User: The target is a glycosyltransferase from Phnomibacter ginsenosidimutans: MFMFSGVLEEHKQPLVAYQLFKTIAQAAPGARMVFCGGGYLQPVIEQMAAADGLAAHVHCTGSIPKDEMKRHYQSAHFLLFQSKSEGWPKAVAESMFWGAIPVTREVSIVPEMLGQGERGILTKPNDAVAAMAERVLALWNDKAACQHMSTLCMEWSREFTLDKFEADLKKLI

The starting design is a 63-residue minibinder: MKISVEKQGNRLRVTLIEDDPKKLEIHVEQLVVNDEQTGSSKYRIVSVEIDGDRAIMILEERQ

Computed backbone of the complex, before any changes:
Amino acid sequence: MFMFSGVLEEHKQPLVAYQLFKTIAQAAPGARMVFCGGGYLQPVIEQMAAADGLAAHVHCTGSIPKDEMKRHYQSAHFLLFQSKSEGWPKAVAESMFWGAIPVTREVSIVPEMLGQGERGILTKPNDAVAAMAERVLALWNDKAACQHMSTLCMEWSREFTLDKFEADLKKLI
Amino acid sequence: MKISVEKQGNRLRVTLIEDDPKKLEIHVEQLVVNDEQTGSSKYRIVSVEIDGDRAIMILEERQ
Repeated sequence: MFMFSGVLEEHKQPLVAYQLFKTIAQAAPGARMVFCGGGYLQPVIEQMAAADGLAAHVHCTGSIPKDEMKRHYQSAHFLLFQSKSEGWPKAVAESMFWGAIPVTREVSIVPEMLGQGERGILTKPNDAVAAMAERVLALWNDKAACQHMSTLCMEWSREFTLDKFEADLKKLI
Repeated sequence: MKISVEKQGNRLRVTLIEDDPKKLEIHVEQLVVNDEQTGSSKYRIVSVEIDGDRAIMILEERQ
């Protein structure tokens, strides 16, 4: 399962995420993608999926409650997220907490979050979609490496929980 | 990272000091995201303010 999370507007580049999924799906039968979020690009994505014969594999949820978002993160193997710019990339942070491996452009704080590629796939602005898909497929076809990277995401994210922080705070109070 | 805590009734005022602004941002922002995912800890985050090498977090006991 592949996902995108965020507004379906140009600066988040959901169409690049779609083209990445399309390329992956050519070599991964049964692959599915969900776009979580609303925006003016939703009908464009739906039209592209129909034209590409992928209408049954691509779902757009629109804006949904956080409990429903949680279920999507829990079921996703990868977050395909090629945003051009971010303040704090909330989608990346949430995907890592639930073990969806981020495939994310090198912008802002993202390289540090992903441990320079230890906990995800860092892409450059000039990377061809086919080259990005090849890196995703290599990981997807190696179940042990995929599970390991997902675990690294979840372990890293859990270093920053209030439960752990509260234990440290008790030493100071 | 240096942490100081001031108790204010059922709230804690937590000051975090970290010279590396990226480490400070990650620590604070990931705490906020993770609190939104679980919501089960003794405290919840009420507010966060980051300014330079310092962040101030207000935590409140859950009922």

What does the site look like?

Expert: It is mostly helical. Target W88, A93, I109, M113, W156 and F160 form a largely nonpolar patch under the binder's helix, which continues toward F97 and W98. The binder's strands cover target L162, F165, L169, L172 and I173, and a binder loop passes E166. Every residue discussed that is numbered above 63 is the target's. All structures and binding outcomes here are computed predictions, not measurements.

User: Binder Q30, in the helix, touches W88, A93, W156 and F160 and hydrogen-bonds to S157 and the A93 backbone. After Q30→M, is the binder predicted to bind more or less avidly?

Expert: More avidly, it seems, and this variant becomes the baseline. M30 gives up the hydrogen bonds but touches the same residues. A flexible, nonpolar side chain probably suits these aromatic surroundings better than an amide, which is costly to strip of water.

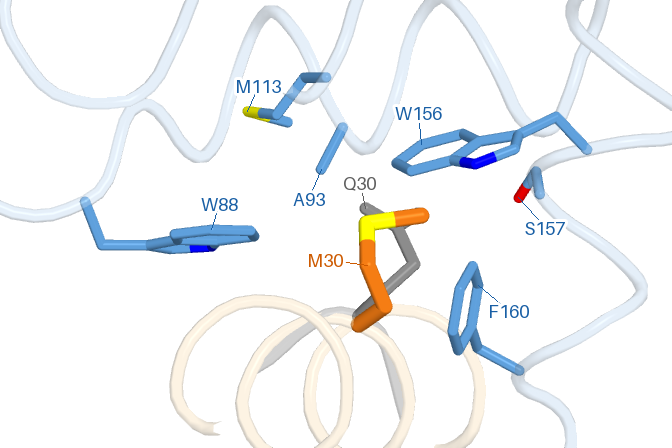
Q30→M among target W88, A93, W156 and F160, with the old side chain gray, the new one orange and target residues blue. Throughout, dashed lines are the polar contacts of just the one model drawn; the discussion ignores those that don't recur across predictions.

User: Loop residue K42 makes a backbone hydrogen bond to E166. Is the K42→E variant predicted to bind worse than the baseline?

Expert: Yes, far worse. No reliable bound arrangement emerges, so there are no contacts to interpret. Added negative charge near E166 may be unfavorable in this version of the loop.

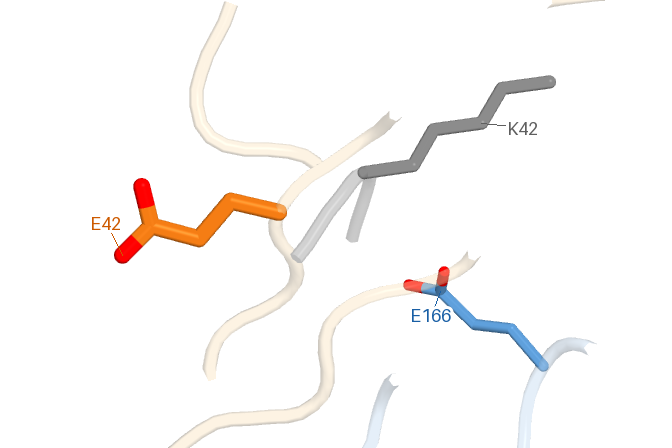
K42→E near target E166, with the variant laid onto the baseline's pose.

User: G39, in the same loop, has no consistent target contact. How would G39→K/K42→E change the modelled interaction?

Expert: It would strengthen it, and both edits are carried forward. E42 keeps the backbone bond and forms a salt bridge with K170, despite lying near like-charged E166. Binder S40 and S41 gain hydrogen bonds to D163. K39 makes no steady contact, yet it alone separates this variant from the previous one, so it may reshape the loop or offset its charge.

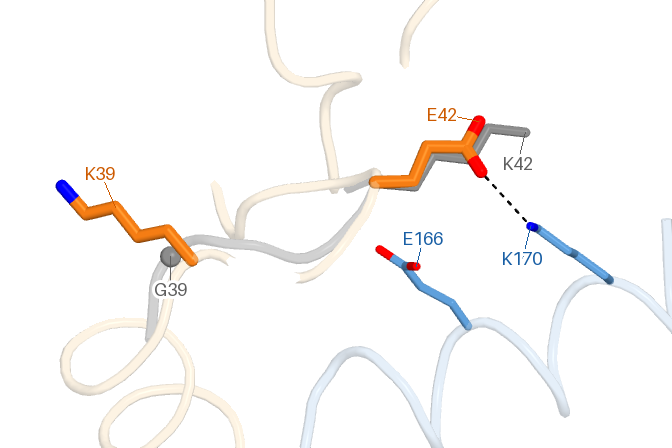
G39→K/K42→E with target E166 and K170.

User: M30 sits in the aromatic patch, while Q37, at the helix's end, touches F97 and hydrogen-bonds to W98. Is the predicted effect of M30→F/Q37→A on affinity positive, negative or null?

Expert: Strongly negative. F30 adds contact with M113, but A37 cannot hydrogen-bond to W98, and binder N34 loses its side-chain bond to S157. The rigid ring may crowd the patch, or the lost bonds may matter more; the edits cannot be separated.

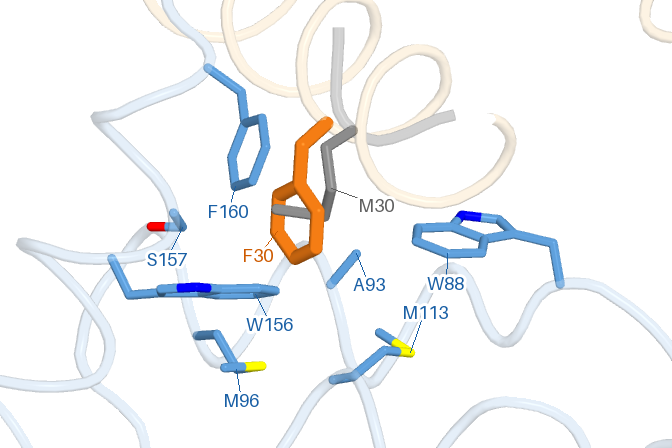
M30→F among target W88, A93, M113, W156 and F160.

User: V5, on the first strand, touches L172 and I173. Helix residue E25 touches W88 and I109, and Q37 bonds to W98. True or false: V5→M/E25→D/Q37→E strengthens predicted binding.

Expert: False; it gets much weaker. M5 shifts to L169, and the shorter D25 only grazes W88. E37 keeps the W98 bond and gains a salt bridge with K66, but sits near E94. Repulsion and lost packing could both contribute.

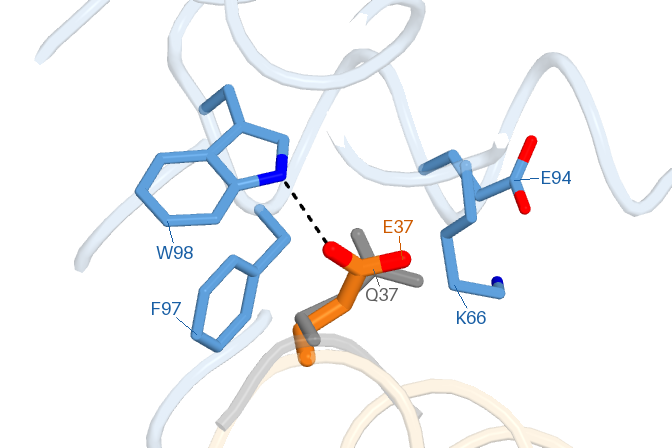
Q37→E with target K66, E94, F97 and W98.

User: Besides Q37 at F97 and W98, take two strand residues: R44 brushes L162, and L59 rests against L162 and F165. Is Q37→R/R44→Y/L59→Q predicted to be harmful or helpful?

Expert: Very harmful, apparently, and the binder's placement becomes uncertain. A polar glutamine at 59 or a long, charged arginine at 37 might fit poorly against nonpolar partners, but no edit can be singled out.

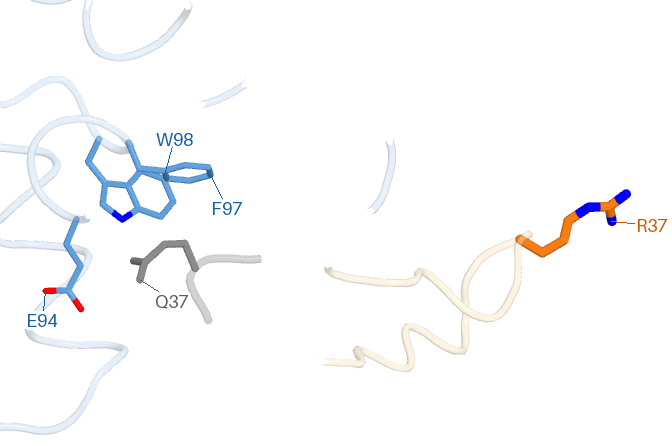
Q37→R near target E94, F97 and W98, with the variant laid onto the baseline's pose.

User: E25 lies against W88 and I109. After E25→M alone, is the modelled binding more or less avid?

Expert: Apparently neither; binding looks unchanged, so E25 stays. M25 touches the same residues, which suggests that a long side chain provides this contact with or without a charge.

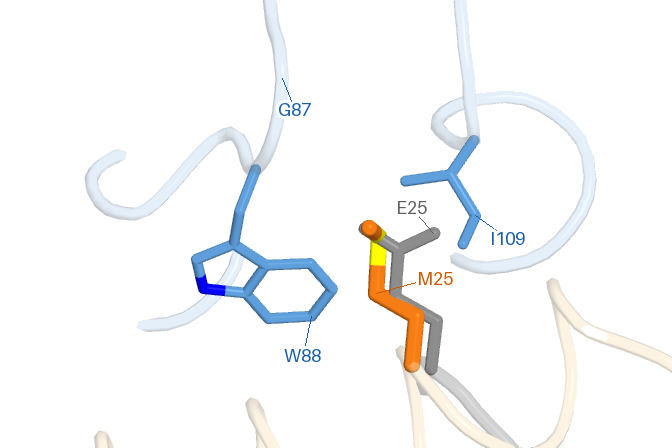
E25→M beside target W88 and I109.

User: V14, on the second strand, touches F165 and L169. Is the V14→Y variant expected to bind worse than the baseline?

Expert: Yes, it is worse. Y14 keeps those partners, but binder I3 moves from L172 to F165, and V5 loses L172 and I173. The larger ring probably pushes the neighboring strand off its seat.

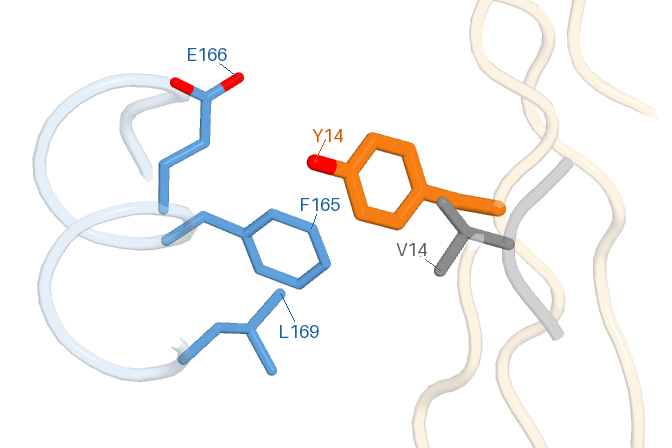
V14→Y with target F165, E166 and L169.

User: Helix residue E29 touches only W88. How would E29→L change the predicted interaction?

Expert: It would weaken it. L29 reaches P89, K90, A93 and M113 as well, but binder M30 loses W88, and I26 and L31 lose F160. The leucine seems to gain its contacts by disturbing how the rest of the helix sits.

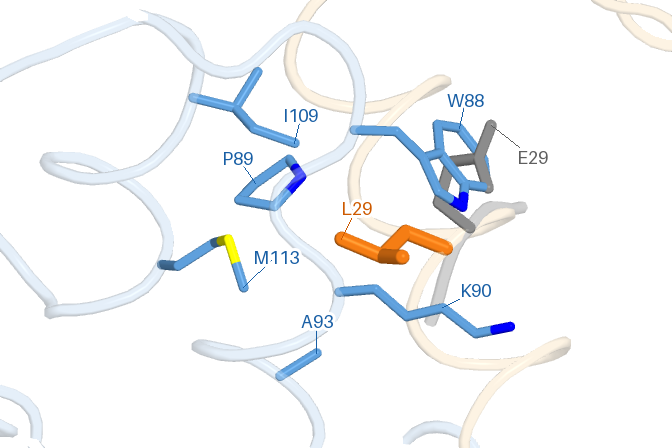
E29→L among target W88, P89, K90, A93 and M113.

User: Back to V14, against F165 and L169. Is the computed effect of V14→W on affinity positive, negative or null?

Expert: Negative. W14 trades L169 for L162, while binder I3 and V5 both leave L172. As with tyrosine, the likely cause is too much bulk between the sheet and the target.

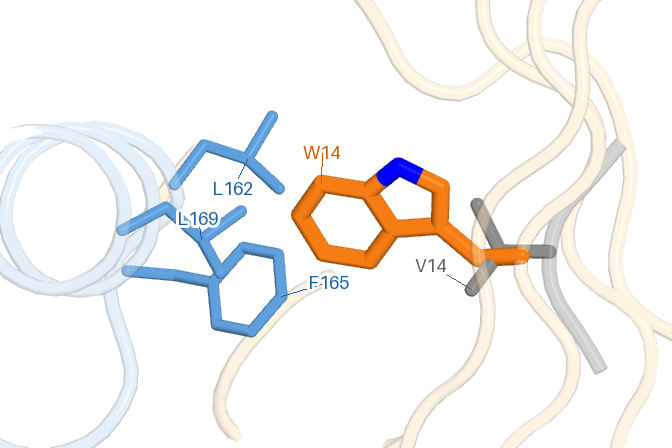
V14→W with target L162, F165 and L169.

User: In the helix, V33 touches W88, A93 and E94, and D35 touches L162, as does I45 on the third strand. True or false: V33→P/D35→F/I45→N strengthens modelled binding.

Expert: False; it gets far weaker. None of the new residues holds a steady contact, and binder I26 loses E112 and M113. Proline lacks the backbone NH a helix needs, making it a plausible culprit, though the other edits may share the blame.

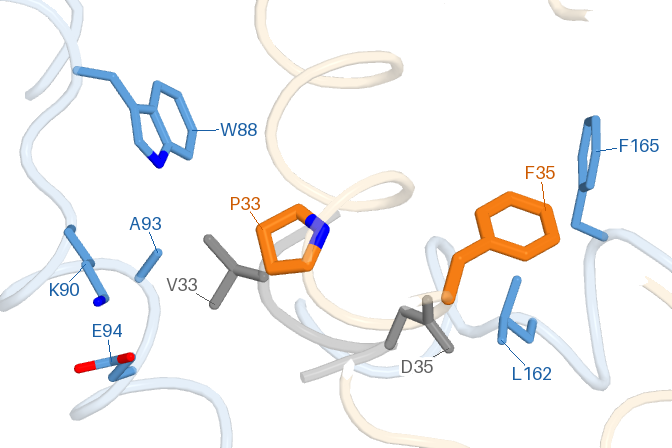
V33→P/D35→F with target W88, A93, E94 and L162.

User: Y43, on the third strand, lies against E166 and bonds to it through the backbone. Is Y43→F predicted to be harmful or helpful?

Expert: Neither, apparently, and Y43 is retained. F43 preserves both interactions, so the hydroxyl seems dispensable.

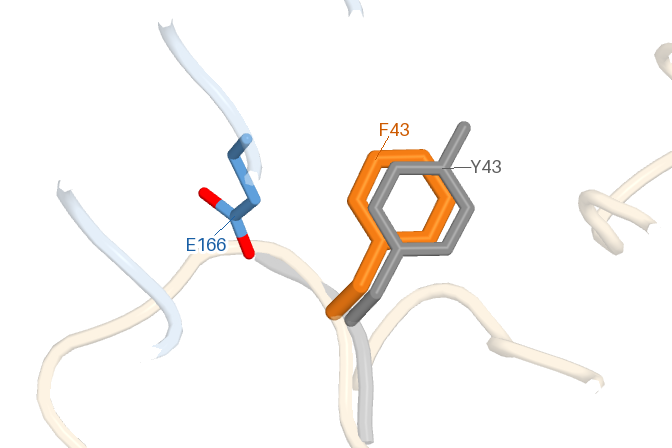
Y43→F beside target E166.

User: M30 fills the aromatic patch, V33 touches W88, A93 and E94, and M57, on the fourth strand, touches F165. After M30→P/V33→Q/M57→I, is predicted binding more or less avid?

Expert: Much less avid, it seems, with no dependable model of the complex. Proline could distort the helix while removing methionine's packing, though that edit is not tested alone.

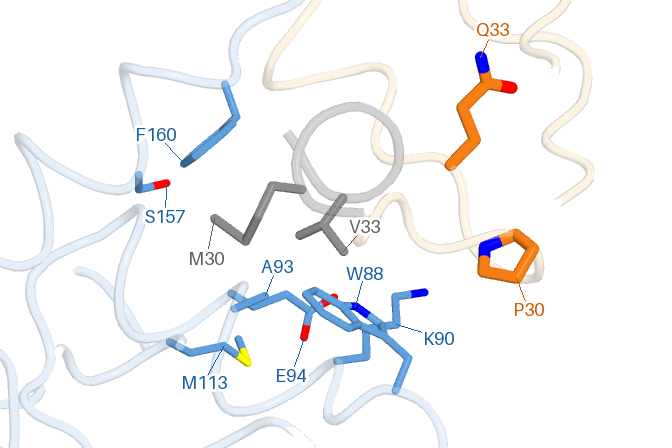
M30→P/V33→Q near target W88, A93, E94 and F160, with the variant laid onto the baseline's pose.

User: E42 has its backbone bond to E166, a like charge nearby and a salt bridge with K170. Is the E42→H variant predicted to bind worse than the baseline?

Expert: No, it is about equivalent, and E42 remains. H42 keeps only the backbone bond. Losing the attraction and the repulsion together may cancel out, or with K39 present this side chain may matter little.

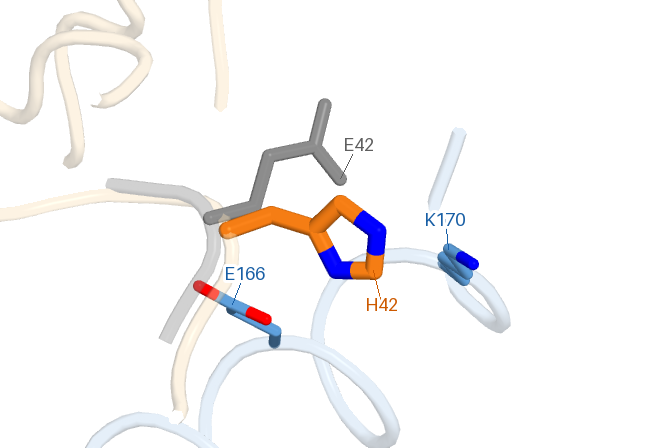
E42→H with target E166 and K170.

User: D35 touches L162. Its helix neighbor E36 forms a salt bridge with K90 but lies near E94, and loop residue S40 hydrogen-bonds to D163. How would D35→S/E36→A/S40→K change the computed interaction?

Expert: It would strengthen it, and all three edits join the baseline. S35 still touches L162, A36 has no steady contact, and K40 only skims D163, to which binder S41 loses its backbone bond. The contacts don't explain the gain. Shedding negative charge near acidic E94 and D163 may help, but no single edit can take the credit.

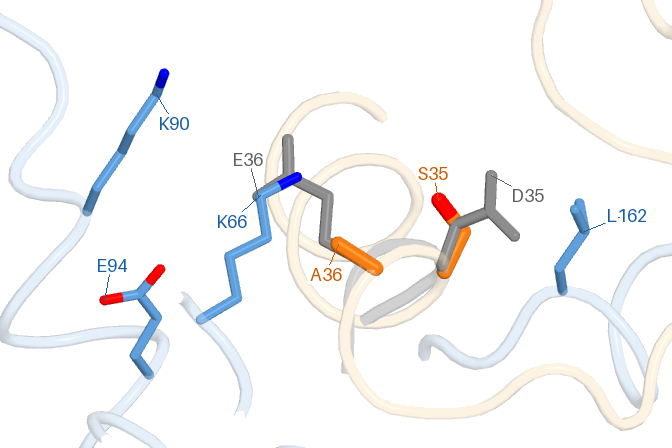
D35→S/E36→A with target K90, E94 and L162.

User: V5 touches L172 and I173, and K40 skims D163. Is the predicted effect of V5→M/K40→F on affinity positive, negative or null?

Expert: Negative. M5 keeps I173 but swaps L172 for L169, and F40 hardly reaches D163. Both variants carrying M5 lose its L172 contact, so methionine may be too long here, although the loss of K40's charge could also count.

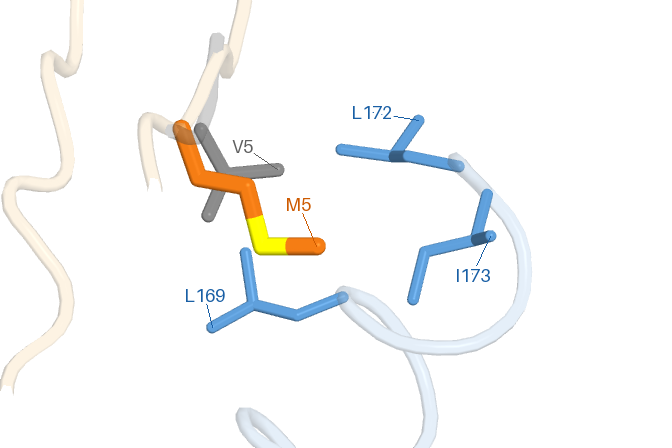
V5→M with target L169, L172 and I173.

User: In the helix, K22 touches I109 and forms a salt bridge with E112, and L31 touches F160, T161 and F165. L59 meets L162. True or false: K22→R/L31→Y/L59→N strengthens predicted binding.

Expert: False; it gets much weaker. R22 keeps lysine's interactions and N59 still meets L162, but Y31 trades F160 for L162, and binder I3 and V5 leave L172. Extra bulk at 31 or polarity at 59 could upset this hydrophobic cluster.

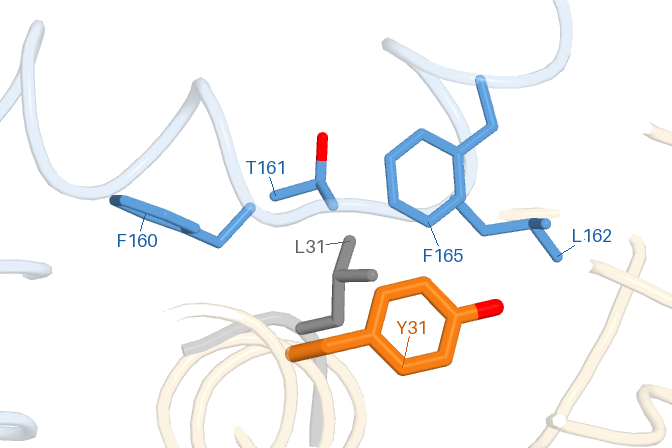
L31→Y among target F160, T161, L162 and F165.

User: Q37 touches F97 and hydrogen-bonds to W98, and L59 rests against L162. Is Q37→M/L59→R predicted to be harmful or helpful?

Expert: Very harmful, apparently. M37 touches E94, F97 and W98 but loses the hydrogen bond. R59 gains a salt bridge with E166, yet binder I3 and V5 slip off L172. The new ion pair probably cannot make up for the lost bond and disturbed packing.

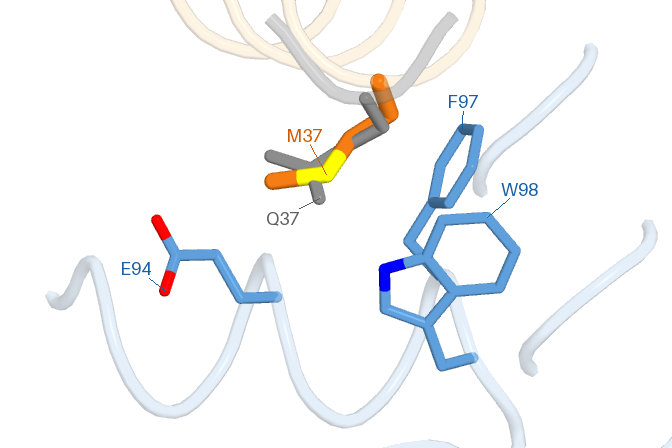
Q37→M with target E94, F97 and W98.

User: Which design is best overall, and what does this target want from a binder?

Expert: The best carries Q30→M/D35→S/E36→A/G39→K/S40→K/K42→E: MKISVEKQGNRLRVTLIEDDPKKLEIHVEMLVVNSAQTKKSEYRIVSVEIDGDRAIMILEERQ

It is predicted to bind far better than the start, with a confidently modelled interface.

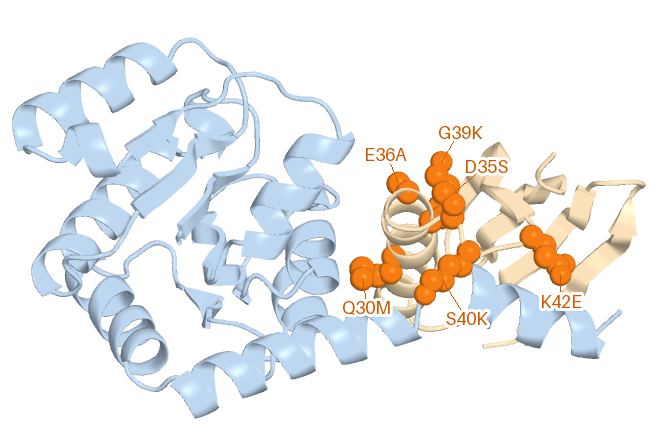
The whole final complex, with the target pale blue, the binder pale orange and side chains that differ from the start as orange spheres.

The predictions favor an unbroken helix with nonpolar side chains on the patch around target W88, W156 and F160: flexible methionine at binder position 30, supported by I26, L31 and V33. Polar contacts border it, with K22 at E112, N34 at S157 and Q37 at W98. Every variant replacing Q37 or L59 fares far worse, though always alongside other edits.

Against target L162, F165, L169 and L172, the predictions favor modest aliphatic side chains such as I3, V5, V14, I45 and L59. Near E166, the binder holds backbone hydrogen bonds through positions 42 and 43, which tolerate histidine and phenylalanine respectively. The stretch from 35 to 40 does best with fewer acids and more lysine.

The predictions argue against large aromatics at 14, leucine at 29, glutamate at 42 without K39 and, less certainly, prolines in the helix or polar residues at 59. New contacts and salt bridges seem to be a poor trade when they displace existing packing.